# Reading a nanobody interface with an Hpt domain, change by change

The target is an Hpt domain protein from Geotalea uraniireducens: MTDCCPSTILDQAALDNIRSLNNDAEPDVLGKVVCIYLRNSPQLLRSLSEAVAKCDAPVIEQAAHSLKSSSAMLGAMKLANLLTELEEVGHNHSDVNSCELVSAIEAEFIQVCKALKAELQAACSDVE

The starting binder is a nanobody (VHH): EVQLVESGGGLVQAGGSLRLSCVASGISISGNALAWYRQPPGNERDWVATIFQGLLLYADSVKGRFTVSRDNAKNTLYLQMNSLEPEDTATYYCWDFSNRIWGQGTLVTVSS

Computed backbone of the complex, before any changes:
């Protein structure tokens, strides 16, 4: 089987847009962006999960928004859509079932990180 | 409603400096991937600079002369443009990757 990457986790057009930023000083822009995401996003997801447990609506909204932004840039559109739903929960102070939504976000995040690691040309020094 | 509004454009002599602002409303830009693009008269829109969580990226044509930065408290993206050349004449736009929206643009004219 020659197909090694699931196409539904990451929008390849978004990744290609980032690759188009390559230049002499930064020949692997995508790799740098992916490494920053993999380093920072688990902490943001932990903050989001903790905020949901505490019903801390402002923090839910802020953390969901931040992770959505990073995920959308990298083409993780299913994850970004789930985070949009949770951002709205925080914004509206809704009593929607946030635990189910957080569980779906966590599961998708694992798949996104796996797909992003497959896009790397070299391992990130701080992420293993 | 979500908007990006650029300002600070104008007429400047070659060698001069200008600072552009892009003020966001209806969203927080904290943590967002943001960029500046420019469209020279009669040409396509070209990438200028990107900011993403401390990563700063610049097109080769502006490297060393332009600096992108962000002030989260003011919900504003900046582009400091130094050592301006006539080739920098363009309408400058800000772009938000997460919301996939453009600002309205601000015109910069660099005279020789």
């Amino acid at each position: 089987m020659t197909d090694c990457c699931p196409s539904t986790i990451l929008d390849q057009a978004a990744l290609d847009n980032i690759r188009s930023l390559n230049n002499d000083a930064e020949p692997d822009v995508l790799g740098k962006v992916v490494c920053i995401y993999l380093r920072n996003s688990p902490q943001l997801l932990r903050s989001l999960s903790e905020a949901v447990a505490k019903c801390d609506a402002p923090v839910i909204e802020q953390a969901a928004h931040s992770l959505k932004s990073s995920s959308a840039m990298l083409g993780a559109m299913k994850l970004a859509n789930l985070l949009t739903e949770l951002e709205e929960v925080g914004h509206n102070h809704s009593d929607v079932n946030s635990c189910e939504l957080v569980s779906a976000i966590e599961a998708e995040f694992i798949q996104v990180c796996k797909a992003l690691k497959a896009e790397l040309q070299a391992a990130c020094s701080d992420v293993e | 409603e979500v908007q990006l509004v650029e300002s600070g454009g104008g007429l400047v002599q070659a060698g001069g400096s200008l600072r552009l602002s892009c003020v966001a409303s209806g969203i927080s830009i904290s943590g967002n991937a943001l960029a500046w693009y420019r469209q020279p008269p009669g040409n396509e829109r070209d990438w200028v600079a990107t900011i993403f969580q401390g990563l700063l990226l610049y097109a080769d044509s502006v490297k060393g002369r332009f600096t992108v930065s962000r002030d989260n408290a003011k919900n504003t993206l900046y582009l400091q443009m130094n050592s301006l050349e006539p080739e920098d004449t363009a309408t400058y736009y800000c772009w938000d990757f997460s919301n996939r929206i453009w600002g309205q643009g601000t015109l910069v004219t660099v005279s020789s």

The site is mostly helical. The binder's CDR2 lies against target V29, K32, V33 and I36, while CDR1 and CDR3 meet a stretch that includes target H65, S69 and M73. Residues are numbered sequentially along each chain, not by an antibody scheme.

Nothing here is measured: the structures are modelled, and each outcome comes from comparing predicted interfaces. Each mutant is built on the best design so far, called the working design, and judged against it.

## S to R at position 30, G to N at position 31

What do two larger polar residues do in CDR1? Predicted affinity increases. The original pair only grazes the target, whereas binder R30 makes a backbone hydrogen bond with target H65 and binder N31 bonds to target S66. Better engagement of this polar patch may explain the gain, though neither change can claim it alone. Both enter the working design.

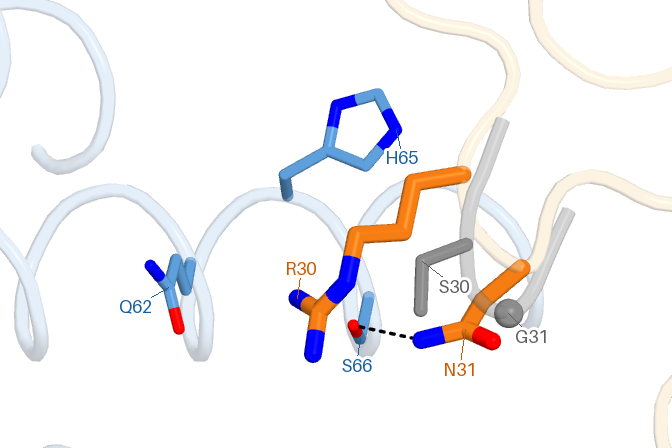
S to R at position 30 and G to N at position 31 near target Q62, H65 and S66, with old side chains gray, new ones orange and target residues blue. Throughout, dashed lines are the polar contacts of just the one model drawn; the discussion ignores those that don't recur across predictions.

## S to A at position 98

How does removing a CDR3 hydroxyl affect the design? Predicted binding is stronger, and the change is kept. Serine packs on target S69 and hydrogen-bonds to its backbone; alanine keeps only the packing. Perhaps that bond does not repay the cost of taking a hydroxyl out of water.

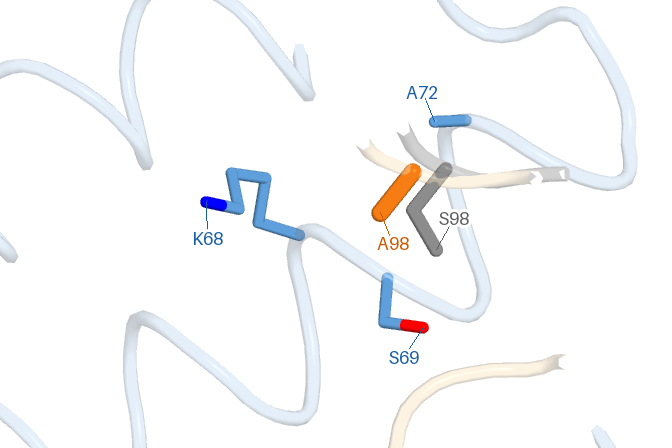
S to A at position 98, beside target K68, S69 and A72.

## S to K at position 28, L to Y at position 55

What follows from a charge in CDR1 and a ring in CDR2? Predicted affinity decreases sharply. Binder K28 forms a salt bridge with target E61, where serine only brushed target H65. Binder Y55 keeps leucine's contact with target I36 but loses target K32. The ring may fit poorly, but the two effects cannot be separated.

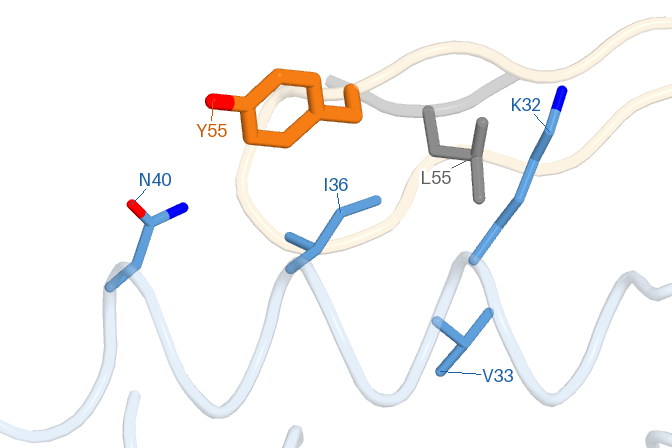
L to Y at position 55, with target K32, V33, I36 and N40.

## R to K at position 30, Y to L at position 58, F to H at position 97

How do substitutions in all three loops fare? Predicted binding is much weaker. Binder K30 loses the bond to target H65, while position 58 in CDR2 stays marginal to target N23. Binder H97 still meets target M73, but its polar ring probably suits methionine less than phenylalanine does. Any of the three may contribute.

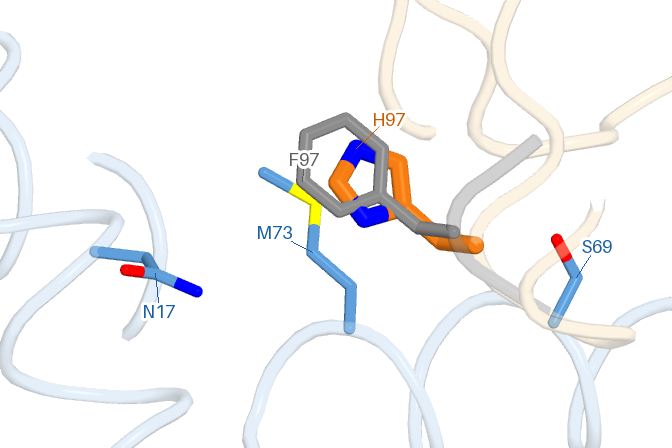
F to H at position 97, with target N17, S69 and M73.

## N to D at position 32

Does a negative charge suit this CDR1 position? The change is predicted to be harmful. Aspartate keeps the hydrogen bond to target H65 and the packing on target S69, and also packs on H65. Local contacts thus offer little explanation, although elsewhere binder L55 loses target K32 and binder D60 stops packing on target D24.

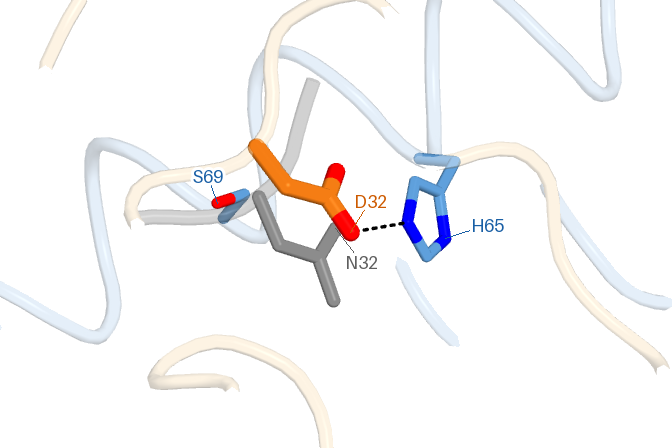
N to D at position 32, beside target H65 and S69.

## S to N at position 28, L to E at position 57, R to M at position 100

What happens when CDR2 gains a charge and CDR3 loses one? The mutant is predicted to be strongly deleterious. Binder E57 forms a salt bridge with target K32, but gives up leucine's packing on target V29 and sits near the like-charged target E26. Binder M100 loses arginine's contact with target M77, and binder N28 packs on target H65. Repulsion and lost packing are both plausible costs.

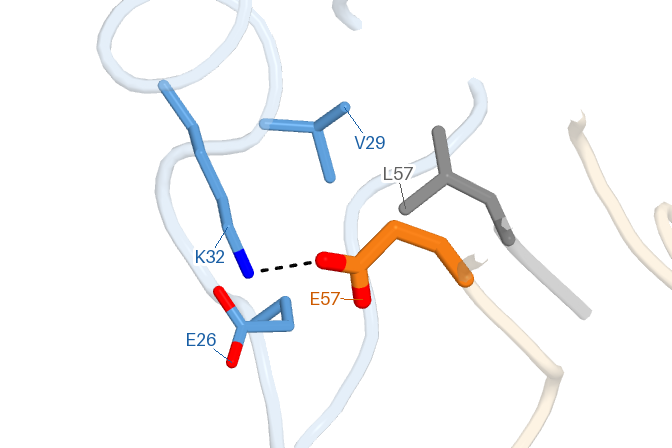
L to E at position 57, among target E26, V29 and K32.

## Q to D at position 53

What does a shorter, acidic residue do in CDR2? Predicted affinity decreases. Both side chains hydrogen-bond to target N40, but only glutamine also packs on target I36, which suggests that its length is useful.

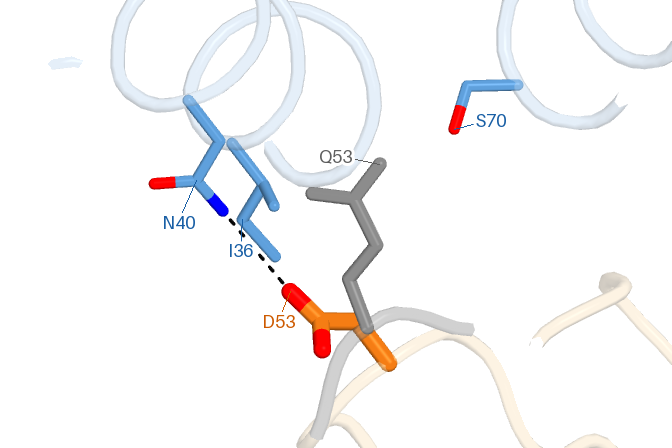
Q to D at position 53, with target I36, N40 and S70.

## F to Y at position 52

How does a hydroxyl on this CDR2 ring fare? Predicted binding is weaker. Tyrosine keeps phenylalanine's packing on target V33, I36, S70 and M73 and adds a hydrogen bond to S70. The contacts do not account for the loss.

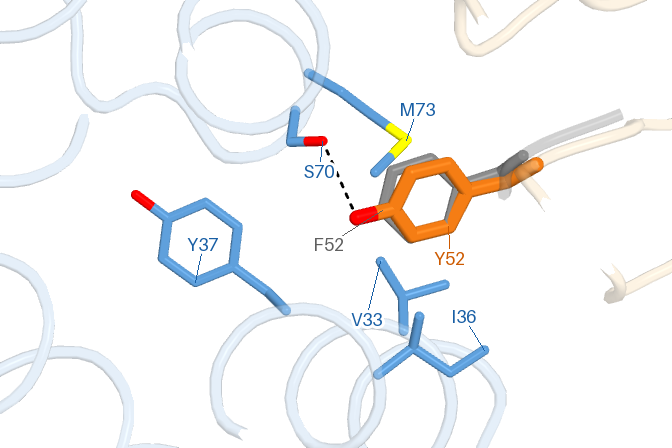
F to Y at position 52, among target V33, I36, Y37, S70 and M73.

## N to D at position 99

What comes of an acid in CDR3, near target K68? The change is predicted to be deleterious. Aspartate turns asparagine's glancing contact with that lysine into a salt bridge. Such pairs compete with water and may be worth little, but the cause of the decline is unclear.

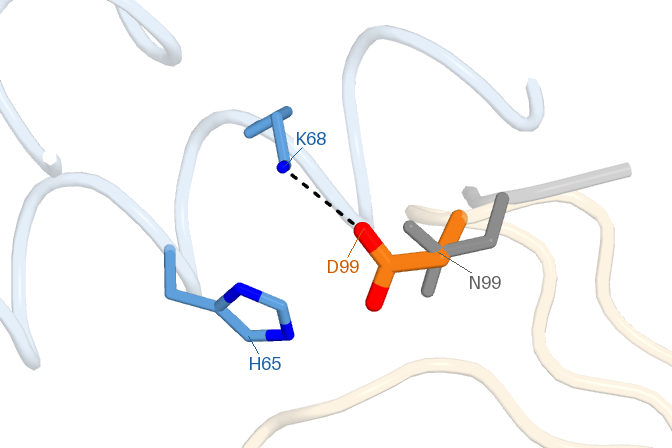
N to D at position 99, with target H65 and K68.

## S to N at position 28, L to F at position 57, N to G at position 99

What is the combined effect of an amide, a ring and a glycine? Predicted affinity falls steeply. Binder F57 adds target K32 and V33 to leucine's partners, E26 and V29. Binder N28 packs on target H65, and binder G99 has no lasting contact. Glycine may loosen CDR3, but the added contacts leave the result unexplained.

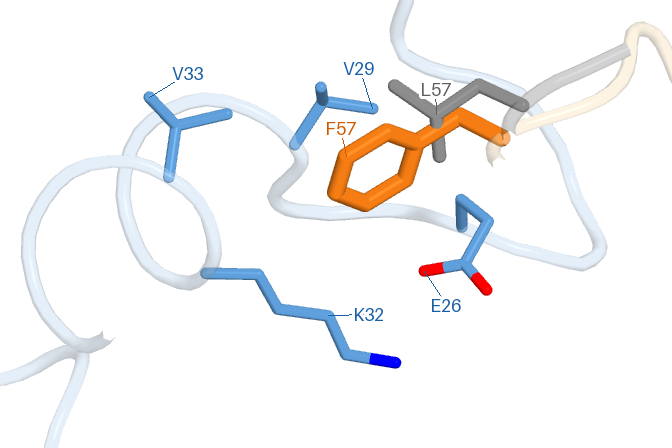
L to F at position 57, with target E26, V29, K32 and V33.

## S to I at position 28, A to G at position 33, F to E at position 97

How does the design respond to these changes in CDR1 and CDR3? They are predicted to be very harmful together. Binder I28 gains packing and a backbone hydrogen bond with target H65. However, binder G33 loses alanine's backbone bond to target S69 and most of its contact with target M73, while binder E97 sets a charge against that methionine. Poorer nonpolar cover of M73 is a likely cause.

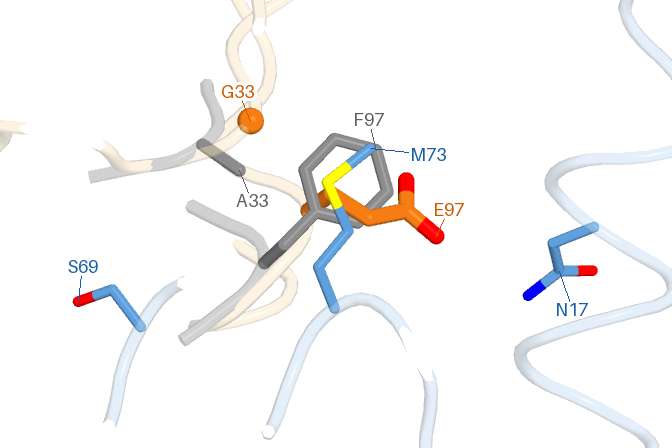
F to E at position 97 and A to G at position 33, with target N17, S69 and M73.

## F to V at position 52

Can a smaller hydrophobic residue stand in for the ring? Predicted binding is weaker. Valine reaches target V33 and M73 but loses I36 and S70. Despite new contacts elsewhere, it seems too small to span this patch.

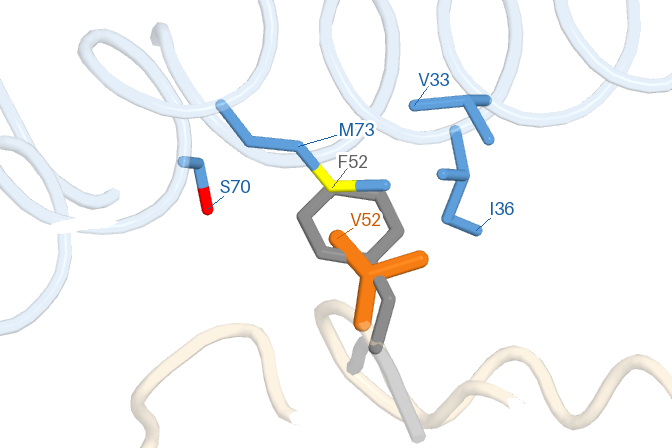
F to V at position 52, with target V33, I36, S70 and M73.

## R to K at position 30

Are the two basic residues interchangeable here? Predicted affinity decreases with lysine. The backbone hydrogen bond with target H65 disappears and no stable contact replaces it, so positive charge alone appears insufficient.

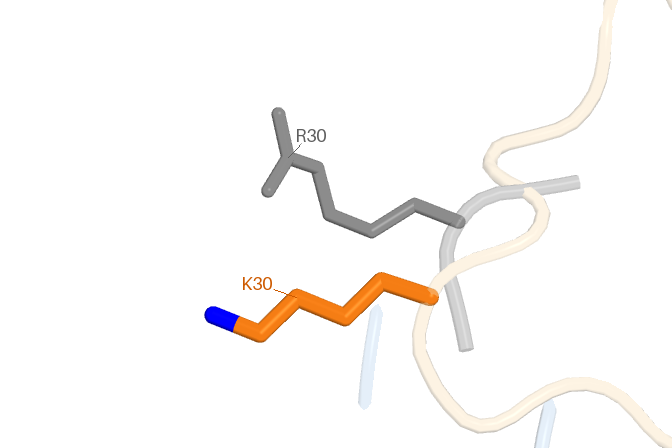
R to K at position 30, with the old binder laid onto the new pose and no target residue close enough to draw.

## N to D at position 32, F to Y at position 52, N to D at position 99

What happens when three changes already tried singly are combined? Predicted affinity increases, although each alone lowered it. Binder D32 and Y52 keep their predecessors' contacts, and binder D99 has no persistent partner.

The pose shifts, however. Binder V2 now packs on target H65, binder I27 packs on target E61, and binder S28 makes a backbone hydrogen bond with target Q62. Binder Q53 loses its bond to target N40, and binder D60 loses both a bond to target D24 and its closeness to that like charge. The gain probably comes from this new seating. All three changes join the working design.

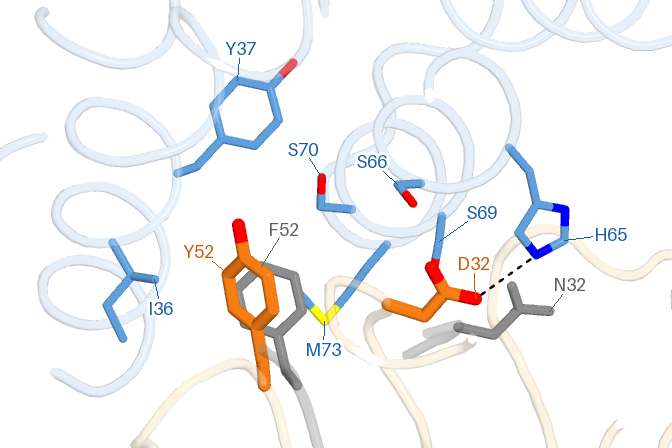
F to Y at position 52 and N to D at position 32, with target I36, Y37, H65, S66, S69, S70 and M73.

## S to T at position 28

What does an extra methyl group do here? The change is predicted to be harmful. Serine's backbone hydrogen bond with target Q62 gives way to faint contacts with target Q62 and S66, though binder D32 gains a bond to S66. Branching may disturb how the loop sits.

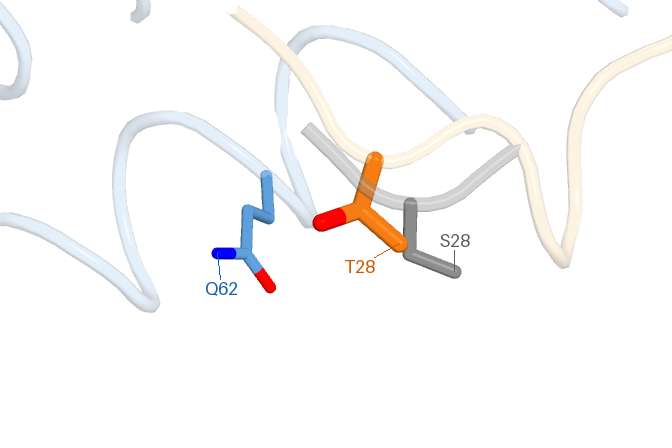
S to T at position 28, beside target Q62.

## Y to F at position 52

What if the original ring returns? Predicted binding is far weaker. Phenylalanine packs on the same target residues, but binder V2 loses target H65, and binder D96 loses its hydrogen bonds to target H65 and S69. Regained contacts with target N40, K68 and M77 do not compensate. Tyrosine seems to support the shifted pose, which would explain why it helps alongside D32 and D99 but not without them.

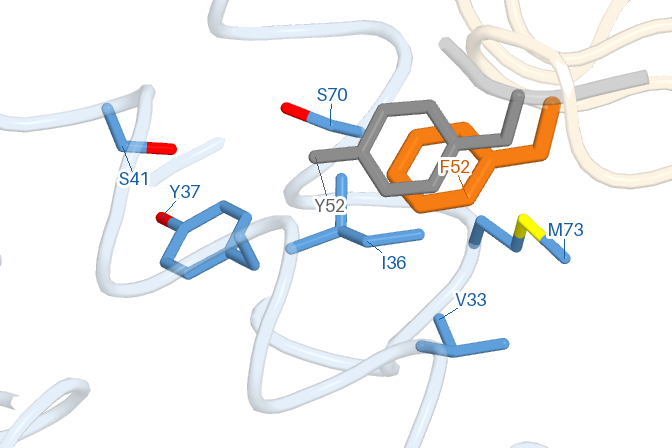
Y to F at position 52, among target V33, I36, Y37, S41, S70 and M73.

## What this target wants from a binder

The best design carries R30, N31, D32, Y52, A98 and D99: EVQLVESGGGLVQAGGSLRLSCVASGISIRNDALAWYRQPPGNERDWVATIYQGLLLYADSVKGRFTVSRDNAKNTLYLQMNSLEPEDTATYYCWDFADRIWGQGTLVTVSS

Its modelled interface is confident, and its predicted binding is much stronger than that of the starting nanobody.

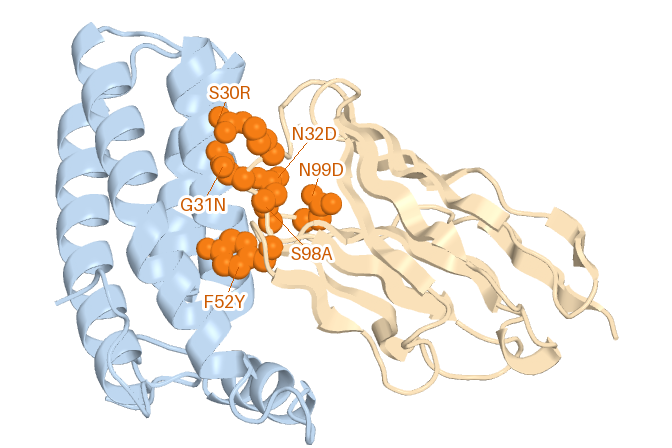
The whole final complex, with the target pale blue, the binder pale orange and side chains that differ from the start as orange spheres.

The predictions favor nonpolar cover of target V29, V33, I36 and M73. An aromatic ring at binder position 52 anchors this patch, supported by L55, L57, the long side chain of Q53, and A33 and F97 against the methionine. Framework W47 covers target L21.

Around target H65 and S69, they favor hydrogen bonds from binder D32 and D96 with a small nonpolar residue at 98. Binder V2, I27 and S28 extend the interface along that helix, and binder R100 bonds to target N81. Arginine is preferred to lysine at position 30, although that comparison predates the shift in pose.

The predictions argue against shrinking positions 52 or 53 and, less directly, against polar replacements at 57 or 97. No mutant that adds a salt bridge improves on the working design. Binder D32, Y52 and D99 are favored as a set, so avoid adopting any one of them alone.